Target, a NifU C-terminal domain-containing protein (NIF system FeS cluster assembly) from Bacteria: MTQAWDDLPPTREAVESWLDQIRPALVADGGNVELNVVDRDGTVRIALEGACTDCPTRLATLRPGIEEPLREALAGIPAVIAVDS
Starting design, an antibody Fv with its VH (HC) and VL (LC): VH: EVQLVESGPALVKPTQTLTLTCSFSGFSLSDDGMGVSWIRQPPGKALEWLALIYYRSGRDYITYSSSLKTRLTISKDTSKSQVVLTMTNMDPVDTATYYCARALPLSIYVFAGLDLWGRGTLVTVSS VL: QPVLTQPPSASGTPGQRVTISCSGSSSIILINLISWYQQVPGTAPKLLIYGNRRRASGVPDRFSGSKSATSASLAISGLQSEDEADYYCAAWGNSLNPFVVFGGGTKLTVL

Folding the sequences together gives this model.
């Protein structure tokens, strides 16, 4: 399995551009996403908004639903971490 | 088992409206992220995307090729497992094999590809 | 309208590795997911690669996909005569109003 550990981290601009592609769908579902930071090692930290506090299953679905396609689209991301906003 | 089959007329006269039906089985357009797309291919030419209808979070969404959107209408009948494409004002340049295909998500926000295709139906537009 | 450019043809001999390119702007290639389709003449297209590099079910591991900022590539190692076909790349954009752009196709000949 080829890994992307040697790839350069993405720029904040590239990650933001990717997130902008999915934001209309997140907003249509009653949520949103904010980019917190792209770490030096490429780890992307995001804040998920609008998730119902009574619906932990929705939060878990949104996190895997964003992390996998983001990491597939942009090389150099070892992890995507959801933070409190 | 997932299958898709296109049906409709083989011959259409210029200016007429084409109606194509995609009958599918093995999945539902009430499953999150599932969609059906139409693609055409003129003889000897490249694939051209036409339209997509998909379901997500309790709603249906429809998208059309920007160059053809004024001529296209896509709809679904979930109870019959069918998707219907209508294309108005047909012209000989619209002669093509028309395919329907399943659009499968990578996640609920991102499509992965067109993973299963019908065999296609040739539509000839000729006076 | 976004454009994906493929060479119109490619060729190789059995056992060789061939690469088919798919070029476009970074707004199409870098941030969108690329898929690849094989079309044997007279048949419907078949999904080979989705999500830039994931193989579809039943696709041999000698098919692989890769991507850079402005280019995607399909590589076929251990070329076989049955690989003679047309190959199309496609890009998926915008998840609420998704669209698909196909490349122009590459005819692969196995010599």
């Amino acid at each position: 399995m080829t890994q992307a550990w040697d790839d350069l981290p993405p720029t904040r601009e590239a990650v933001e551009s990717w997130l902008d592609q999915i934001r209309p769908a997140l907003v249509a579902d009653g949520g949103n996403v904010e980019l917190n930071v792209v770490d030096r090692d490429g780890t992307v930290r995001i804040a998920l908004e609008g998730a119902c506090t009574d619906c932990p299953t929705r939060l878990a679905t949104l996190r895997p639903g964003i992390e996998e396609p983001l990491r597939e689209a942009l090389a150099g991301i070892p992890a995507v971490i959801a933070v409190d906003s | 088992e997932v299958q898709l089959v296109e049906s409709g007329p083989a011959l259409v006269k210029p200016t007429q409206t084409l109606t194509l039906t995609c009958s599918f089985s093995g999945f539902s357009l009430s499953d999150d992220g599932m969609g059906v797309s139409w693609i055409r291919q003129p003889p000897g030419k490249a694939l051209e995307w036409l339209a997509l209808i998909y379901y997500r979070s309790g709603r249906d969404y429809i998208t059309y090729s920007s160059s053809l959107k004024t001529r296209l209408t896509i709809s679904k009948d979930t109870s019959k497992s069918q998707v219907v494409l209508t294309m108005t004002n047909m012209d000989p340049v619209d002669t093509a094999t028309y395919y329907c295909a399943r659009a499968l998500p990578l996640s609920i926000y991102v499509f992965a590809g067109l993973d299963l295709w019908g065999r296609g139906t040739l539509v000839t537009v000729s006076s | 309208q976004p454009v994906l450019t493929q060479p119109p043809s490619a060729s190789g001999t059995p056992g060789q590795r061939v690469t088919i390119s798919c070029s476009g702007s970074s707004s199409i290639i870098l941030i969108n997911l690329i898929s690849w389709y094989q079309q044997v003449p007279g048949t419907a297209p078949k999904l080979l690669i989705y999500g830039n590099r994931r193989r579809a079910s039943g696709v041999p591991d000698r098919f692989s996909g890769s991507k850079s900022a402005t280019s995607a590539s399909l590589a076929i190692s251990g070329l076989q005569s049955e690989d003679e076909a047309d190959y199309y790349c496609a890009a998926w954009g915008n998840s609420l109003n998704p669209f698909v752009v196909f490349g122009g196709g590459t005819k692969l000949t196995v010599l």

Numbering ran sequentially along each chain shown. The site lay mostly on target helices, with W5 and L74 in loops. It mixed a nonpolar surface (I22, P24, A25, L26, L62, P69) with acidic residues (D29, E68, E72). In the starting design, HC R56 and Y109 worked around A25 and D29, HC L106 and S107 lay along G65, P69 and E72, and the LC covered Q21, E72 and L74. Every structure was modelled, and each effect on binding was a computational call, based on how a structure prediction model judged the interface; nothing was measured. Each mutant was built on the running best, at first the starting design.

The first mutant carried HC S57N + HC L106I + LC S27F + LC L30W. According to the structural model, this set strongly decreased binding to the target, so the running best stood. S57 had hydrogen-bonded D29 of the target, L106 had packed against P69 and E72, and LC L30 had covered L74; S27 had held no steady contact. None of the four new side chains was placed with confidence. The added bulk, especially the two aromatic rings, may have fitted poorly, but no single swap could be blamed.

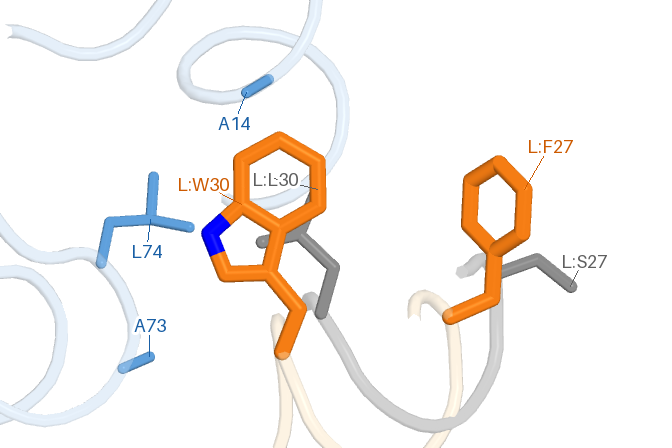
Close-up of LC L30W and S27F, old side chains gray and new ones orange, with target residues A14, A73 and L74 in blue. Dashes in these pictures mark polar contacts in a single prediction; the discussion ignores those that don't recur across predictions.

Next came HC Y109L, in CDR-H3. Following Y109L, the target was predicted to be bound far worse than by the running best, which was kept. Y109 had packed on the target's I22, A25, L26 and L62 while hydrogen-bonding D29. Leucine is nonpolar but has no hydroxyl or ring, so the likely cost was the polar contact and some of the packing. The model gave L109 no reliable position.

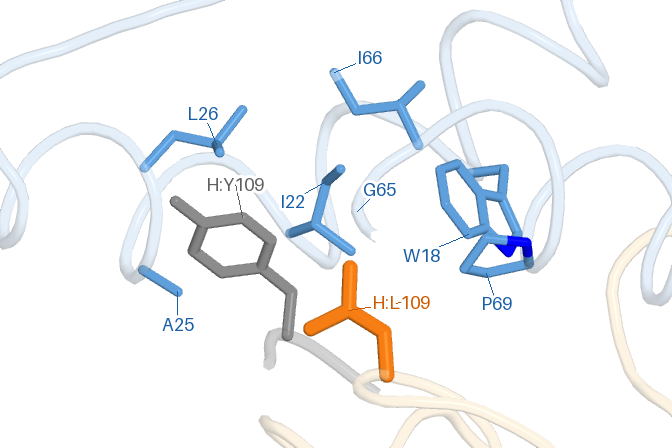
Close-up of HC Y109L with target residues W18, I22, A25, L26, G65, I66 and P69.

HC R59L swapped a charged CDR-H2 side chain for a nonpolar one. Status of R59L: predicted affinity about the same as the running best, which was not replaced. Neither R59 nor L59 made a steady contact with the target, so there was probably little at this position for the swap to disturb.

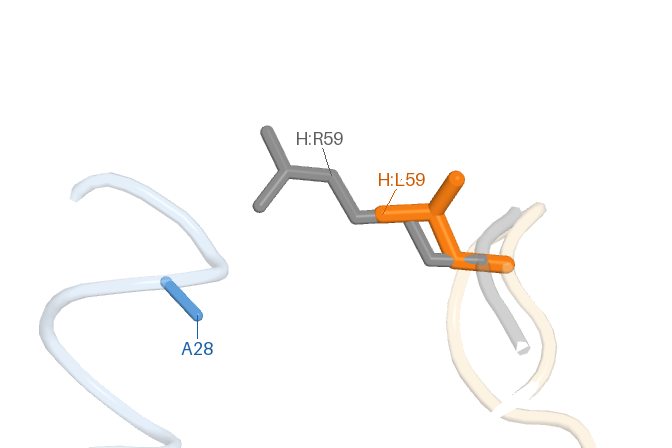
Close-up of HC R59L with target residue A28.

The next mutant joined HC R56M + HC S107L + HC I108N + LC L96F. The combination was a large predicted loss for binding and was dropped. R56 had made a salt bridge with D29, a hydrogen bond to the backbone of A25 and packing on A25. S107 had hydrogen-bonded the backbone of G65 and packed on G65 and P69; I108 had only grazed T61; LC L96 had packed on P24 and A25. All four replacements lacked a trustworthy placement. Methionine cannot form a salt bridge, which may have contributed, but the swaps were not separated.

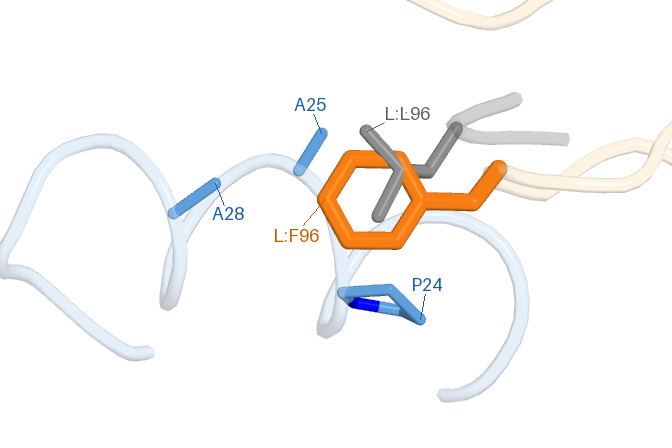
Close-up of LC L96F with target residues P24, A25 and A28.

LC L30I was a small change in CDR-L1. According to the structural model, L30I decreased binding to the target, and the running best stayed in place. L30 had packed on L74; the pose of I30 was uncertain. The two side chains match in size and greasiness and differ only in shape, so the contacts gave no firm explanation.

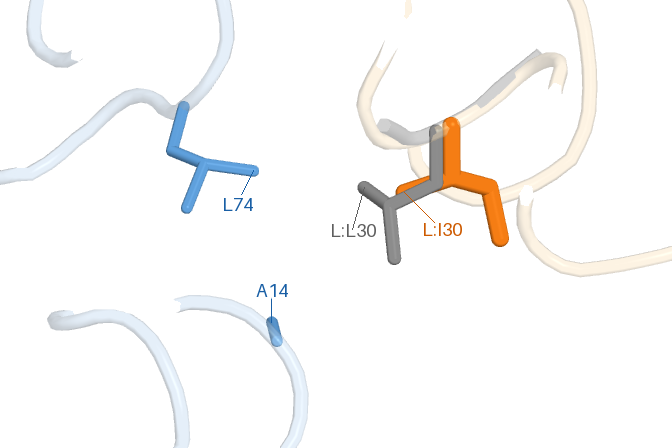
Close-up of LC L30I with target residues A14 and L74.

HC Y109V returned to the CDR-H3 tyrosine. Following Y109V, the target was expected to be bound far worse than by the running best, so the tyrosine was retained. Valine is smaller than leucine and equally unable to hydrogen-bond D29 through its side chain. It probably left much of the surface formed by I22, A25, L26 and L62 uncovered, though V109 itself was not confidently posed.

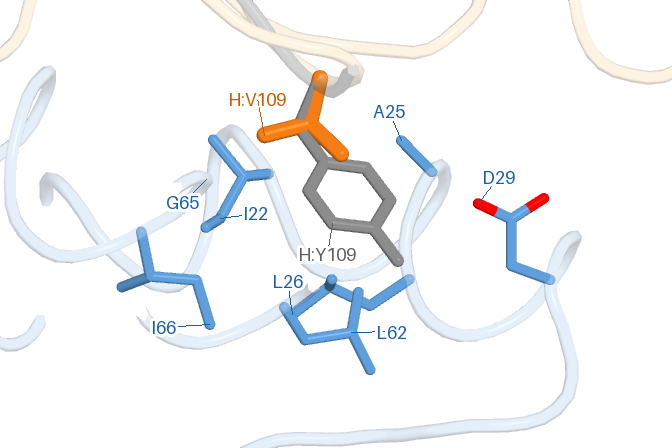
Close-up of HC Y109V with target residues I22, A25, L26, D29, L62, G65 and I66.

LC L96D put an acid in CDR-L3. Status of L96D: predicted affinity greatly diminished versus the running best, which remained unchanged. L96 had packed on the target's P24 and A25. Aspartate is charged and short, a poor match for that nonpolar patch, and this was the likeliest reason. No dependable contact could be assigned to D96.

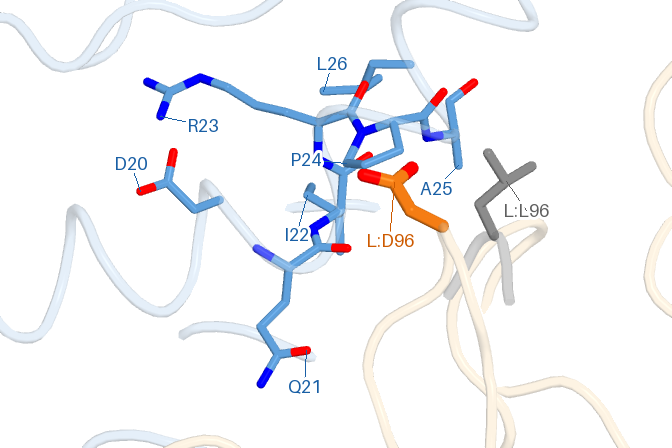
Close-up of LC L96D, the variant laid onto the earlier design's pose, with target residues D20, Q21, I22, R23, P24, A25 and L26.

HC R56L tested the CDR-H2 arginine by itself. R56L was a large predicted loss for binding, and R56 was kept. Leucine could still offer nonpolar surface to A25, but it could replace neither the salt bridge with D29 nor the hydrogen bond to the backbone of A25. Losing the positive charge opposite an acid was the probable cause, although L56 had no settled pose.

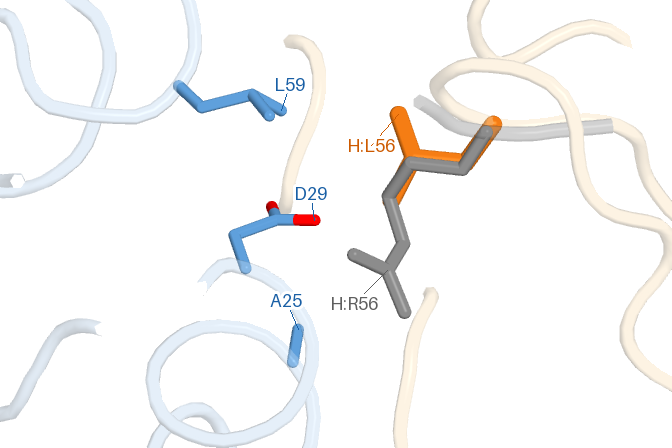
Close-up of HC R56L with target residues A25, D29 and L59.

Another group combined HC R56H + HC Y109N + LC N94Y + LC S95V. According to the structural model, the group strongly decreased binding to the target; it was not carried forward. R56 and Y109 had shared D29 and A25, the backbone of N94 had hydrogen-bonded Q21, and S95 had lightly brushed Q21. The four new side chains were all poorly resolved. Asparagine is polar but lacks the bulk of tyrosine, a plausible part of the loss, yet the individual shares stayed unknown.

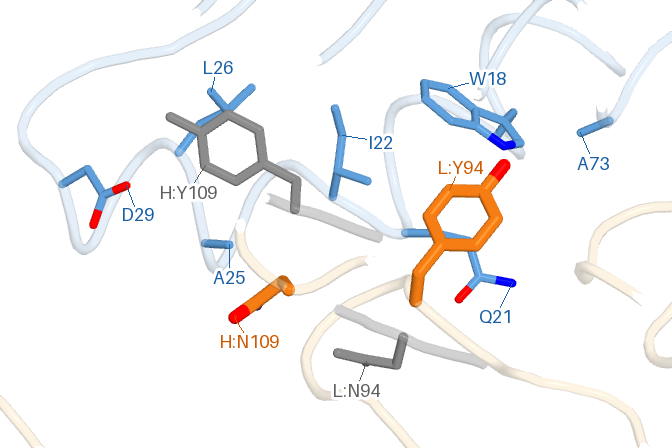
Close-up of HC Y109N and LC N94Y, the variant laid onto the earlier design's pose, with target residues W18, Q21, I22, A25, L26, D29 and A73.

HC R56K kept the positive charge. Following R56K, the target was predicted to be bound worse than by the running best, a plain loss rather than a large one, and arginine was retained. Lysine can in principle still pair with D29, but it has fewer hydrogen-bonding groups than arginine, which had also engaged the backbone of A25. That difference may explain the drop; the model was unsure where K56 sat.

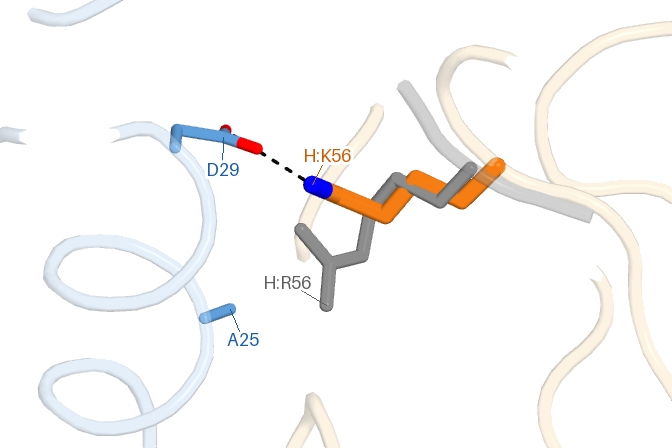
Close-up of HC R56K with target residues A25 and D29.

HC R56H was then made alone. Status of R56H: predicted affinity diminished versus the running best, again plainly, and the swap was discarded. Histidine is shorter than arginine and usually mostly uncharged, so it was probably a weaker partner for D29. Its contacts could not be read with confidence.

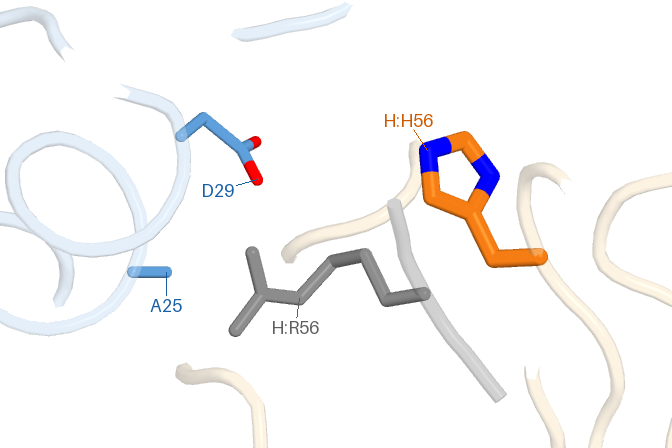
Close-up of HC R56H with target residues A25 and D29.

HC R59K exchanged one basic residue for another. R59K was predicted to be binding-neutral, and the running best was left as it was. Like R59, K59 had no steady target contact, which fitted the absence of an effect.

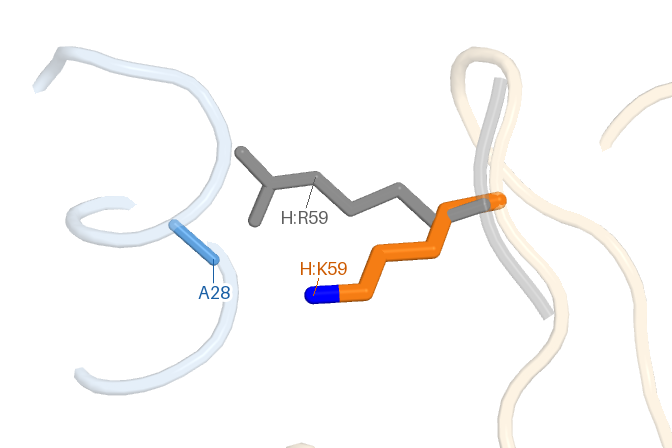
Close-up of HC R59K with target residue A28.

LC G93Q placed a longer polar side chain in CDR-L3. According to the structural model, G93Q increased binding to the target, and it became the running best. The contacts did not show why: both G93 and Q93 only skimmed the target's Q21, while HC S107 lost its packing on G65 and its hydrogen bond to the G65 backbone.

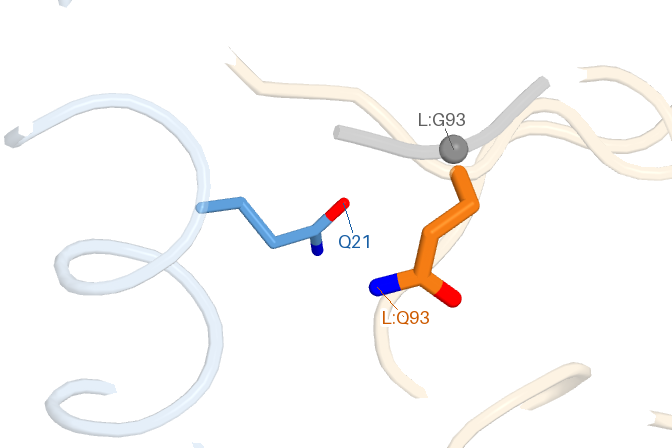
Close-up of LC G93Q with target residue Q21.

HC R56Y was made with Q93 in place. Following R56Y, the target was modelled as bound far worse than by the running best, so R56 stayed. In this background R56 packed on A25 and paired with D29. Tyrosine has size and a hydroxyl but no positive charge, so the missing salt bridge was the likely cost. Y56 was not reliably positioned.

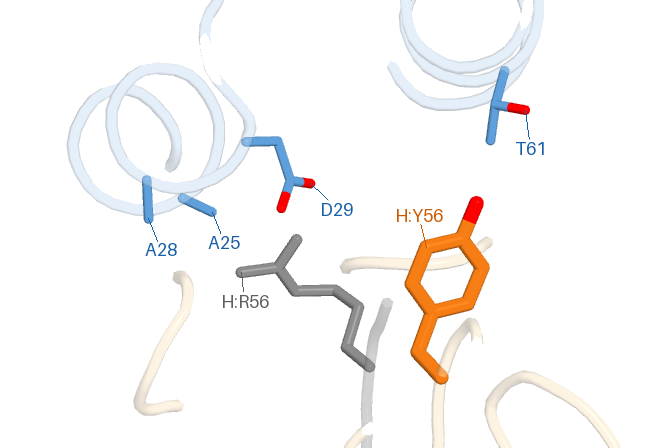
Close-up of HC R56Y with target residues A25, A28, D29 and T61.

The next mutant carried HC Y54H + LC L30V + LC I31L + LC F99Y. Status of the set: predicted affinity improved over the running best, and all four swaps were carried forward. V30 packed on W5 where L30 had packed on L74. L31 kept I31's packing on S17 but lost its backbone hydrogen bond to Q21. Positions 54 and 99 had no steady target contact before or after. Elsewhere, HC S57 regained its bond to D29, HC S107 regained its bond to the G65 backbone, and HC L106 reached E68, while LC K67 lost its packing on W5. These gains may have helped, but no one swap could claim them.

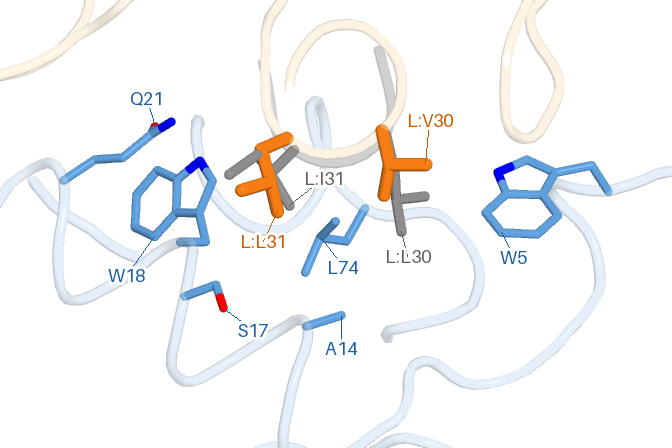
Close-up of LC I31L and L30V with target residues W5, A14, S17, W18, Q21 and L74.

LC G51I added a nonpolar side chain in CDR-L2. G51I was a predicted gain for binding and became the new running best. G51 had scarcely met E72, whereas I51 packed on it, and LC N94 gained a hydrogen bond to Q21. The extra contact surface was the probable reason.

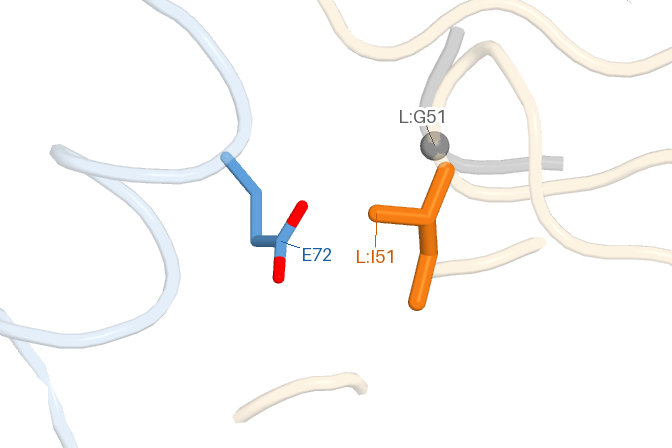
Close-up of LC G51I with target residue E72.

Overall best, with HC Y54H and LC L30V, I31L, G51I, G93Q and F99Y: VH: EVQLVESGPALVKPTQTLTLTCSFSGFSLSDDGMGVSWIRQPPGKALEWLALIHYRSGRDYITYSSSLKTRLTISKDTSKSQVVLTMTNMDPVDTATYYCARALPLSIYVFAGLDLWGRGTLVTVSS VL: QPVLTQPPSASGTPGQRVTISCSGSSSIIVLNLISWYQQVPGTAPKLLIYINRRRASGVPDRFSGSKSATSASLAISGLQSEDEADYYCAAWQNSLNPYVVFGGGTKLTVL

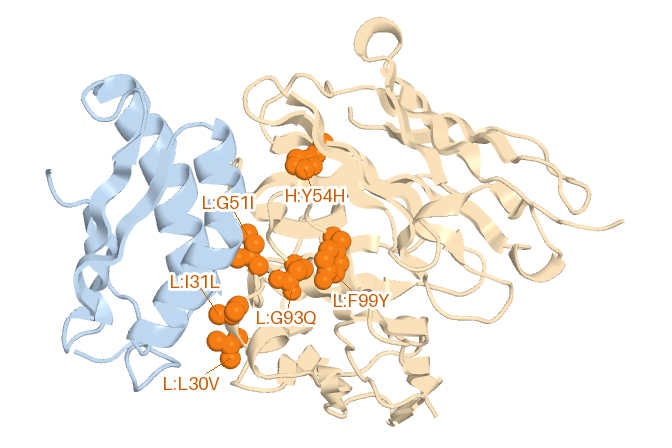
The whole final complex, target pale blue and binder pale orange, with side chains that differ from the start as orange spheres.

This design was predicted to bind far better than the start, with moderate confidence in its interface. The predictions favored an arginine at HC 56, facing D29 and A25: lysine and histidine alone cost less than leucine or tyrosine, but none matched it. They favored tyrosine at HC 109, where a large ring with a polar group met I22, A25, L26, L62 and D29; leucine and valine both fell far short. At LC 96 they favored a nonpolar side chain against P24 and A25 and warned against an acid; phenylalanine there was tried only within a group. Isoleucine at LC 51 suited the surface beside E72, and glutamine at LC 93 helped for reasons the contacts left open. LC 30 was less clear: isoleucine alone hurt, while valine was accepted only alongside three other swaps. HC 59 tolerated leucine or lysine, so it offered little leverage. HC S57, L106 and S107 held contacts with D29, with E68, P69 and E72, and with G65 and P69, but were changed only in groups, so keeping them was the cautious reading.